Scientist: The target is the peptidase C39-like domain-containing protein from Lactobacillus selangorensis.

Target sequence: MTPIDQRAYKLTDGYEAACALAALHYQGILLNTTLDQFITTMPIAADHDPHHGFSGNLFAETPDACATILPKPLVEWLRRYTDDVVNLSGKTPLQLQAALVKATPIIIWAPLKFNWPEFRRYDWGIGIVNFHTVLLDGYAPEEGYHIVDPSNGTTYWISSEKFENSYNLRKYAVGIQA

Starting binder sequence: MTFEDVVKGSSPDAQKLMLKALAVSKNGKSTDDEKWEAFADIFVNFFKSEKTIWVILREVILK

Here is the predicted structure of the unmutated complex.
Amino acid sequence: MTPIDQRAYKLTDGYEAACALAALHYQGILLNTTLDQFITTMPIAADHDPHHGFSGNLFAETPDACATILPKPLVEWLRRYTDDVVNLSGKTPLQLQAALVKATPIIIWAPLKFNWPEFRRYDWGIGIVNFHTVLLDGYAPEEGYHIVDPSNGTTYWISSEKFENSYNLRKYAVGIQA
Amino acid sequence: MTFEDVVKGSSPDAQKLMLKALAVSKNGKSTDDEKWEAFADIFVNFFKSEKTIWVILREVILK
């Protein structure tokens, strides 16, 4: 699928929204909506708890906040646009592969570039400082997972081992079904 | 190196956190978030740059 490049909109921390809009476009939803229009309705967590909405600042670094939105508030937001949003969190990698076979793009959370996680204690719990979101849109046994990355507007394959080692940290996943 | 080797070579405070995390992992009622919190608590306090220890503990606690 075609990635949405968050850099074109001067977003520092808009990964989740860029993934979500790309997945909606893939399903034929909000085709005339740009990323900067889409983020205007994104729920913001005034208490900086990512379980309640987007924590941090979409347009700037926020050193004291974990700049992310977690699956539950993301699903609630996206259901304003479609009923076909599914929380896949806790699913095994094999269950994610089954969803990909059904043409279900999946938003997943992982450390940036699938690198080592950096941990930090926040008021709401321990978070991953270098947390990032990408889309899965394919799987092949020989290649692993096909990634759509909004941080630079690219796509690439990542090995099953490297992907699954990162995904299995939190097992956070949200799909947009056909 | 094994999980037991890591525990034996660790300070008493690190040992407490590792054994707590193991207990959470083995509890059939523990959620993925509870396992994450117990695992991550070790690394917020200890072993921040220890890749080998990280791999060993991830395999035991999060799988």

Colleague: All the structures and binding outcomes here are computed predictions, with no measurement behind them.

Scientist: What does the first trial, p.Ile53Gly in the binder, do?

Colleague: It is predicted to be neutral, so the starting design remains the running best. Ile53, in the binder's fourth helix, has no consistent contact with the target, and neither does glycine. Elsewhere, binder Glu37 gains a salt bridge to target Arg121, and binder Phe39 meets target Phe119 and Leu169, while binder Trp54 leaves Phe119. The isoleucine seems to contribute little here.

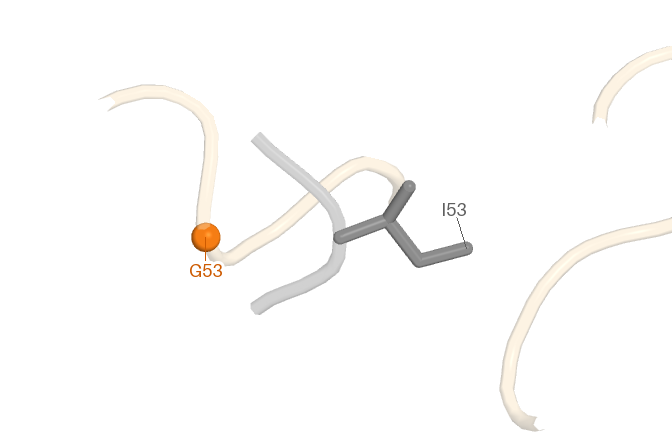
The p.Ile53Gly swap, with no target residue near enough to draw; in the close-ups, the old side chain is gray, the new one orange and target residues blue. In every panel, a dashed line is a polar contact in that particular model; the discussion ignores those that don't recur across predictions.

Scientist: What about p.Asp41Phe, in the third helix?

Colleague: That swap is predicted to be deleterious, and it is dropped. Asp41 forms a salt bridge with target Arg121 and rests against target Ile126. With phenylalanine, the binder cannot be placed reliably, so the new contacts are unknown. A plausible reading is that a bulky, uncharged ring is a poor substitute for a carboxylate facing an arginine.

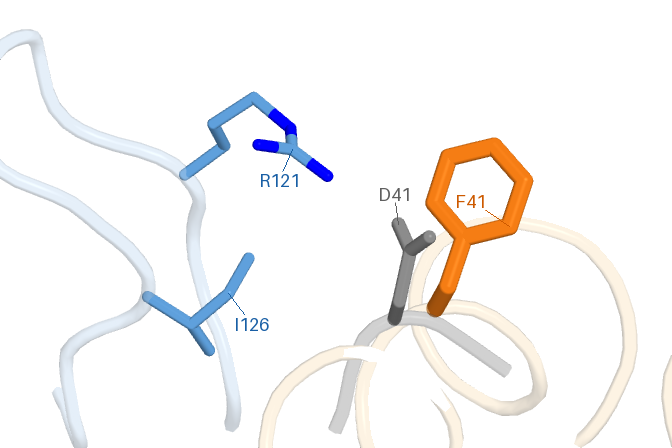
The p.Asp41Phe swap beside target Arg121 and Ile126.

Scientist: And p.Trp36Asp, in the same helix?

Colleague: The prediction is deleterious, leaving the running best unchanged. Trp36 lies against target Phe119, Ile128, Leu169 and Arg170, and hydrogen bonds to the backbone of target Ile126. The aspartate variant has no dependable binding geometry. Despite the nearby arginine, this patch is largely hydrophobic, and a small charged group probably cannot replace the ring that covers it.

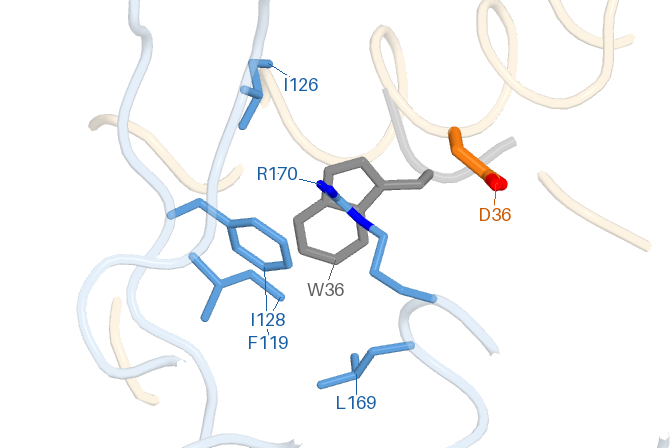
The p.Trp36Asp swap among target Phe119, Ile126, Ile128, Leu169 and Arg170.

Scientist: How does p.Asp32Glu fare?

Colleague: It comes out neutral in the prediction and is not kept. Asp32, also in the third helix, pairs with target Lys171, whereas the longer glutamate finds no lasting partner. Binder Glu37 gains a salt bridge to target Arg121. Binder Trp36 shifts its backbone hydrogen bond from target Ile126 to Leu169 and loses its packing with Ile128 and Leu169. The Lys171 bridge therefore looks dispensable, or at least replaceable.

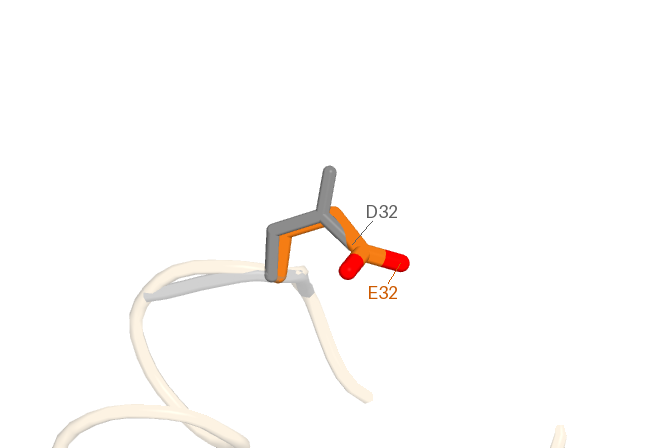
The p.Asp32Glu swap, with the old binder laid onto the new pose and no target residue close enough to draw.

Scientist: What happens with p.Ala40Val?

Colleague: Valine is predicted to be deleterious, so alanine stays. The methyl group of Ala40, in the third helix, sits against target Phe119 and Ile126. The variant yields no trustworthy arrangement of the complex. I infer that the helix approaches the target too closely here to accommodate a branched side chain, even a hydrophobic one.

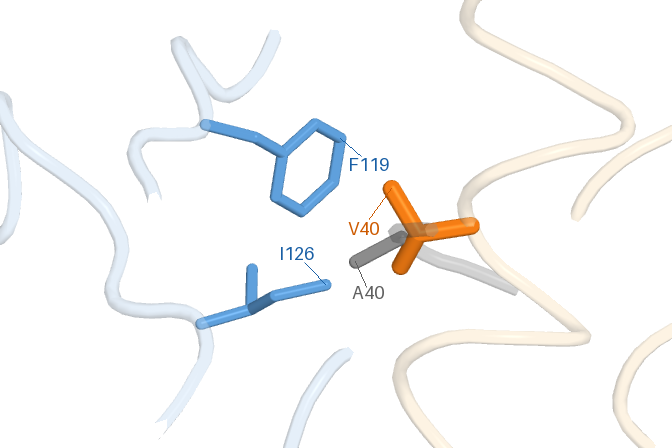
The p.Ala40Val swap next to target Phe119 and Ile126.

Scientist: And p.Phe43Gly, a turn further along?

Colleague: The predicted effect is neutral, and the running best stands. Phe43 leans on target Phe119, which glycine only grazes. Binder Phe39 now contacts Phe119, binder Trp54 leaves it, and binder Glu37 pairs with target Arg121. Phe39 may be making up for the missing ring.

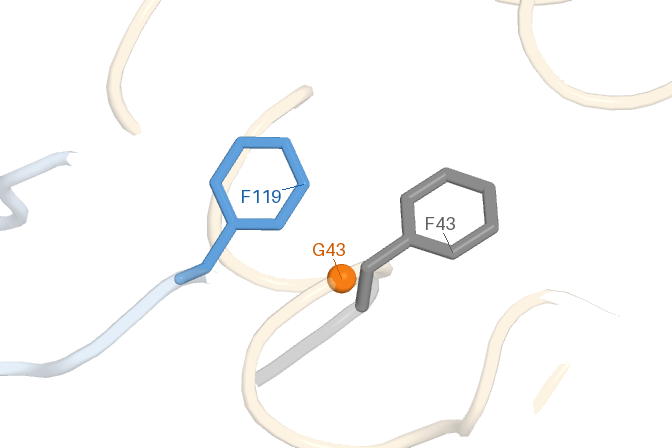
The p.Phe43Gly swap beside target Phe119.

Scientist: What does p.Trp36Phe give?

Colleague: It is predicted to be beneficial and becomes the running best. Phenylalanine keeps the contacts with target Phe119, Ile128 and Arg170. It gives up Leu169 and the hydrogen bond to Ile126, but now lies against Ile126 instead. Binder Phe39 reaches target Phe119 and Leu169, and binder Phe47 reaches target Trp116. Meanwhile, binder Lys51, Trp54 and Arg58 let go of target Trp116, Phe119 and Asn165, respectively. Taken with the aspartate result, this suggests that the site favors a hydrophobic ring and can do without the hydrogen bond. The smaller ring may let its neighbors settle more closely.

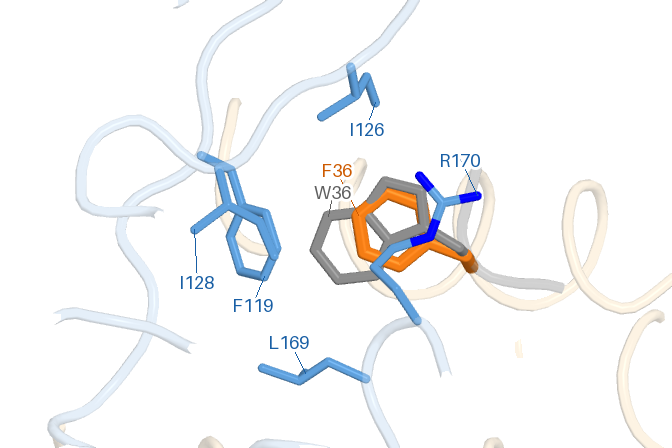
The p.Trp36Phe swap among target Phe119, Ile126, Ile128, Leu169 and Arg170.

Scientist: Building on that, what about p.Phe36Tyr + p.Glu50Ala + p.Leu57His?

Colleague: The set is predicted to be strongly deleterious and is discarded. In the running best, Phe36 covers its hydrophobic patch, while in the fourth helix Glu50 touches target Trp116 and Leu57 touches target Asn165 and Leu169. The variant has no reliable placement. Tyrosine adds a hydroxyl, alanine removes most of a side chain, and histidine puts a polar ring where leucine was. Any of these could matter, and this trial cannot separate them.

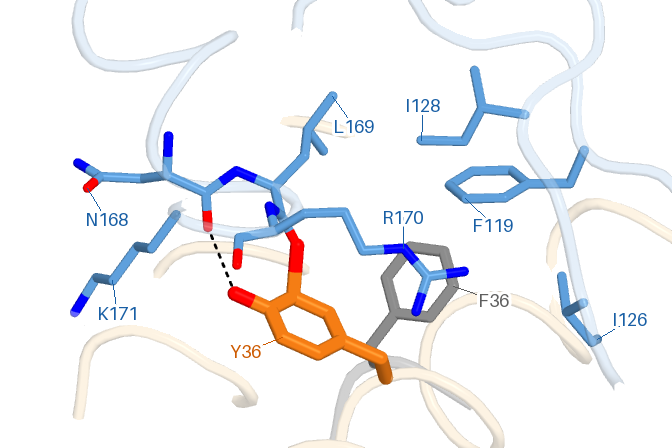
The p.Phe36Tyr swap with target Phe119, Ile126, Ile128, Asn168, Leu169, Arg170 and Lys171.

Scientist: How about p.Asp33Ser + p.Ala40Val + p.Arg58Gln?

Colleague: Strongly deleterious is the prediction, so none is carried forward. Binder Asp33, in the third helix, pairs with target Arg170, and binder Arg58, in the fourth, pairs with target Glu161. Neither serine nor glutamine can form a salt bridge, and valine may again crowd target Phe119 and Ile126. The binder's position is too uncertain to read new contacts. Valine was unfavorable alone in the starting design, but the share of each swap here is unknown.

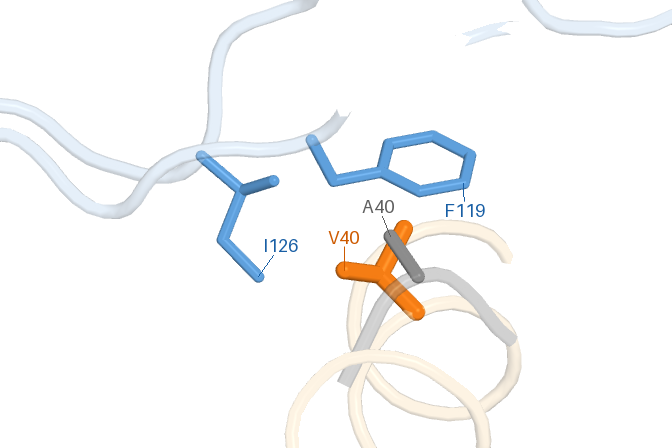
The p.Ala40Val swap from this combination, beside target Phe119 and Ile126.

Scientist: What does p.Leu57Ile do?

Colleague: It is predicted to be deleterious, and leucine is retained. Leu57 contacts target Asn165 and Leu169, while isoleucine keeps Leu169 and trades Asn165 for Pro117. Binder Phe39 loses target Leu169 and binder Phe47 loses target Trp116, although binder Asp32 regains target Lys171 and binder Leu62 meets target Asn165. The two side chains are equal in size, so branching nearer the backbone probably disturbs the surrounding fit.

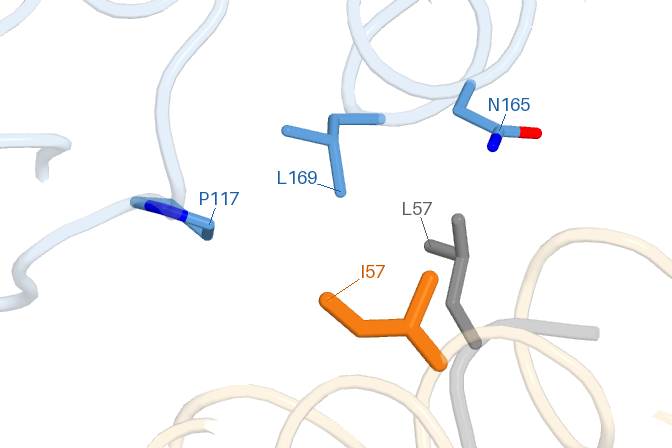
The p.Leu57Ile swap near target Pro117, Asn165 and Leu169.

Scientist: And p.Ala40Ser?

Colleague: Serine is predicted to be deleterious too, and is not adopted. Alanine's contacts with target Phe119 and Ile126 give way to an unresolved binding mode. Serine is only slightly larger, but its hydroxyl would face nonpolar groups. Together with valine, it suggests that this spot needs something both small and hydrophobic.

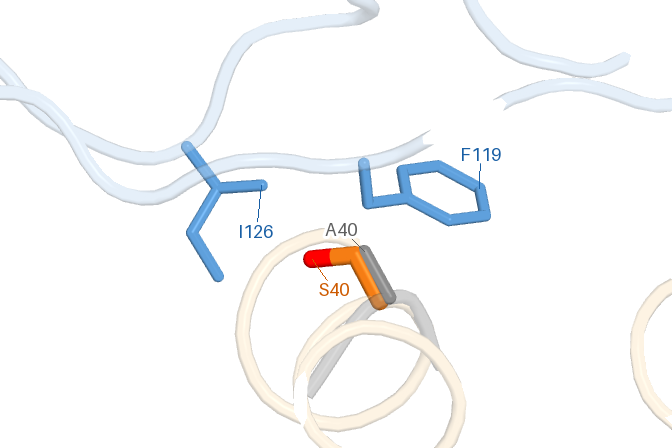
The p.Ala40Ser swap next to target Phe119 and Ile126.

Scientist: What comes of p.Ala40Asn + p.Glu50Leu + p.Leu62Val?

Colleague: A strongly deleterious effect is predicted, and the running best holds. The swaps alter Ala40 against target Phe119 and Ile126, Glu50 against target Trp116, and Leu62, late in the fourth helix, against target Asn168. No credible complex emerges. Asparagine is larger and more polar than alanine, which makes it a suspect given the earlier swaps there, but the other two may also contribute.

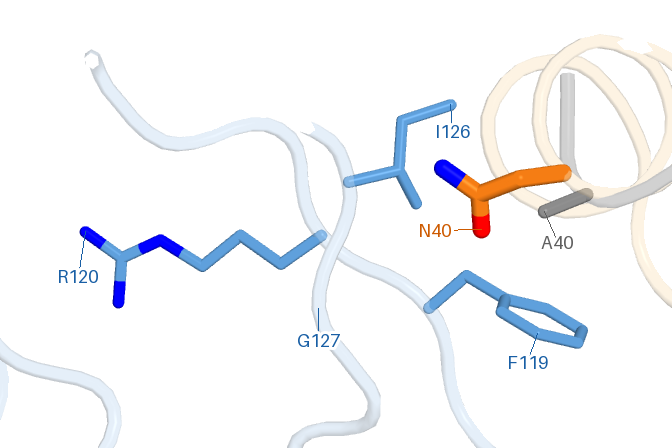
The p.Ala40Asn swap, with the variant laid onto the earlier design's pose, near target Phe119, Arg120, Ile126 and Gly127.

Scientist: How does p.Leu57Lys compare?

Colleague: It is predicted to be strongly deleterious and is set aside. Leucine nestles against target Asn165 and Leu169, whereas with lysine the binder has no well-defined position. Putting a charge beside Leu169 is probably costly. With the isoleucine result, that points to a need for both nonpolar character and leucine's shape.

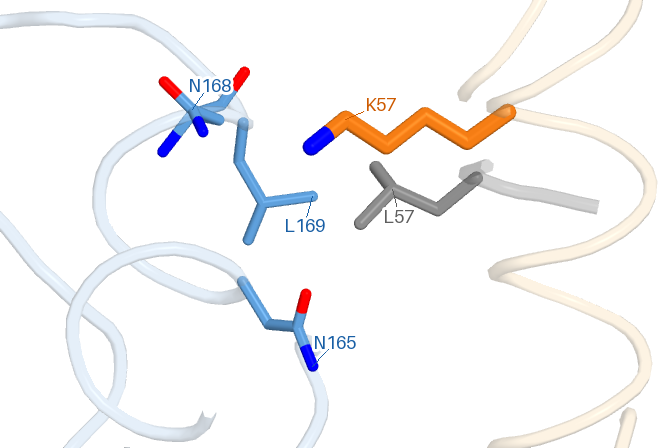
The p.Leu57Lys swap near target Asn165, Asn168 and Leu169.

Scientist: And p.Trp54Tyr, in the fourth helix?

Colleague: This swap is predicted to be beneficial, and it joins Phe36 in the running best. Trp54 contacts target Trp116, Pro117 and Asn165. Tyrosine keeps Trp116 and Asn165 but leaves Pro117, and binder Phe47 loses target Trp116. A smaller ring with a hydroxyl may suit this partly polar surface, though the contacts themselves do not explain the gain.

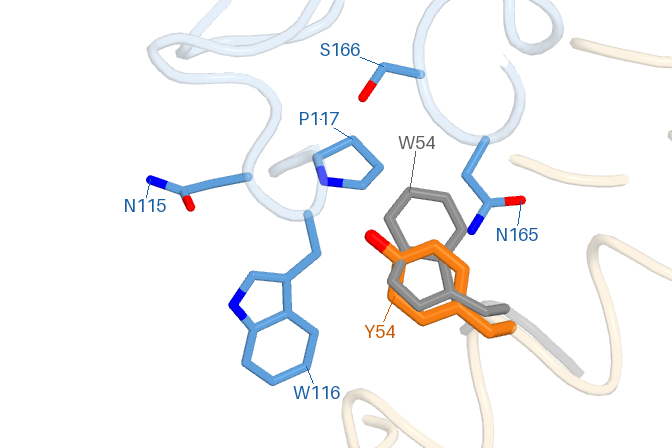
The p.Trp54Tyr swap with target Asn115, Trp116, Pro117, Asn165 and Ser166.

Scientist: What about p.Gly9Ser + p.Asp32Phe + p.Lys48Phe?

Colleague: Together they are predicted to be strongly deleterious, so they are left behind. Position 9, in the first helix, makes no regular target contact either way. Phe32 replaces the salt bridge to target Lys171 with packing against Arg170 and Lys171. Lys48, in a binder loop, brushes target Trp116, but Phe48 has no persistent contact. Binder Glu37 gains a hydrogen bond to the backbone of target Ile126, yet binder Phe36 loses Ile126 and binder Val44 loses target Phe119 and Arg120. That loosened central packing may explain the result, though no single swap can be blamed.

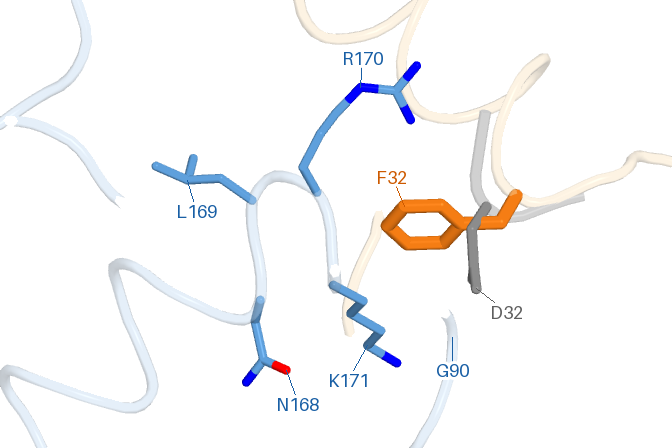
The p.Asp32Phe swap near target Gly90, Asn168, Leu169, Arg170 and Lys171.

Scientist: And p.Gly9Ser + p.Ile53Gly + p.Val60Leu?

Colleague: This combination is predicted to be strongly beneficial and becomes the running best. Positions 9 and 60, the latter in the fourth helix, make no sustained target contact before or after. Ile53 touches target Trp116 in this background, and glycine only skims it. Binder Phe43 and Leu57 now both reach Trp116, and binder Glu37 hydrogen bonds to the backbone of target Ile126. Removing the isoleucine might make room around Trp116. However, that swap was neutral in the starting design, and p.Gly9Ser also appeared in an unfavorable set, so the credit stays with the combination.

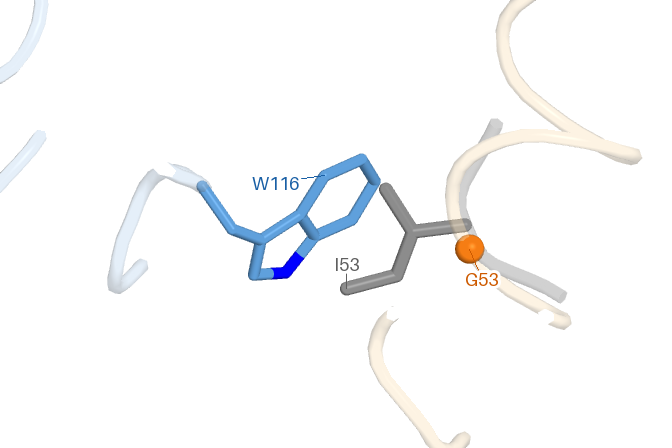
The p.Ile53Gly swap beside target Trp116.

Scientist: Which design is best overall?

Colleague: That one, carrying p.Gly9Ser + p.Trp36Phe + p.Ile53Gly + p.Trp54Tyr + p.Val60Leu. It is predicted to bind far better than the start, with a confidently modelled interface.

Final binder sequence: MTFEDVVKSSSPDAQKLMLKALAVSKNGKSTDDEKFEAFADIFVNFFKSEKTGYVILRELILK

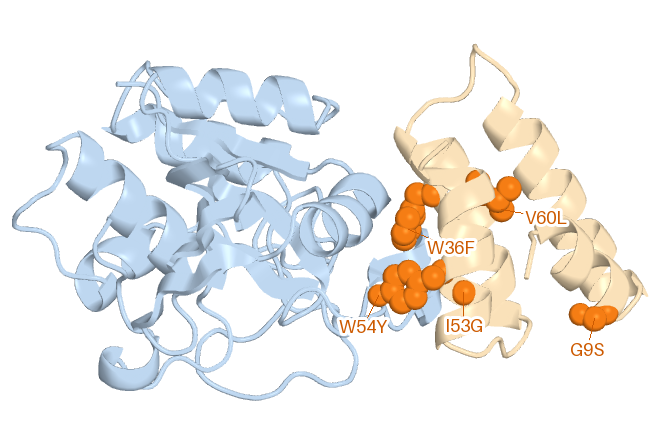
The final complex, with the target pale blue, the binder pale orange and side chains that differ from the start as orange spheres.

Scientist: So what does this target want from a binder?

Colleague: The predictions favor close nonpolar packing over target Phe119, Ile126, Ile128 and Leu169. The binder's third helix supplies it through phenylalanine at 36 and alanine at 40, supported by Phe39 and Val44. From the fourth helix, they favor tyrosine at 54 and leucine at 57, against target Trp116 and Asn165, with the leucine also reaching Leu169. Around this center, an acidic residue at 41 suits target Arg121. Binder Asp33 pairs with target Arg170, though it was never swapped alone, while Asp32 and Phe43 looked replaceable in the starting design. The predictions argue against a larger or polar residue at 40, aspartate at 36, phenylalanine at 41, and isoleucine or lysine at 57.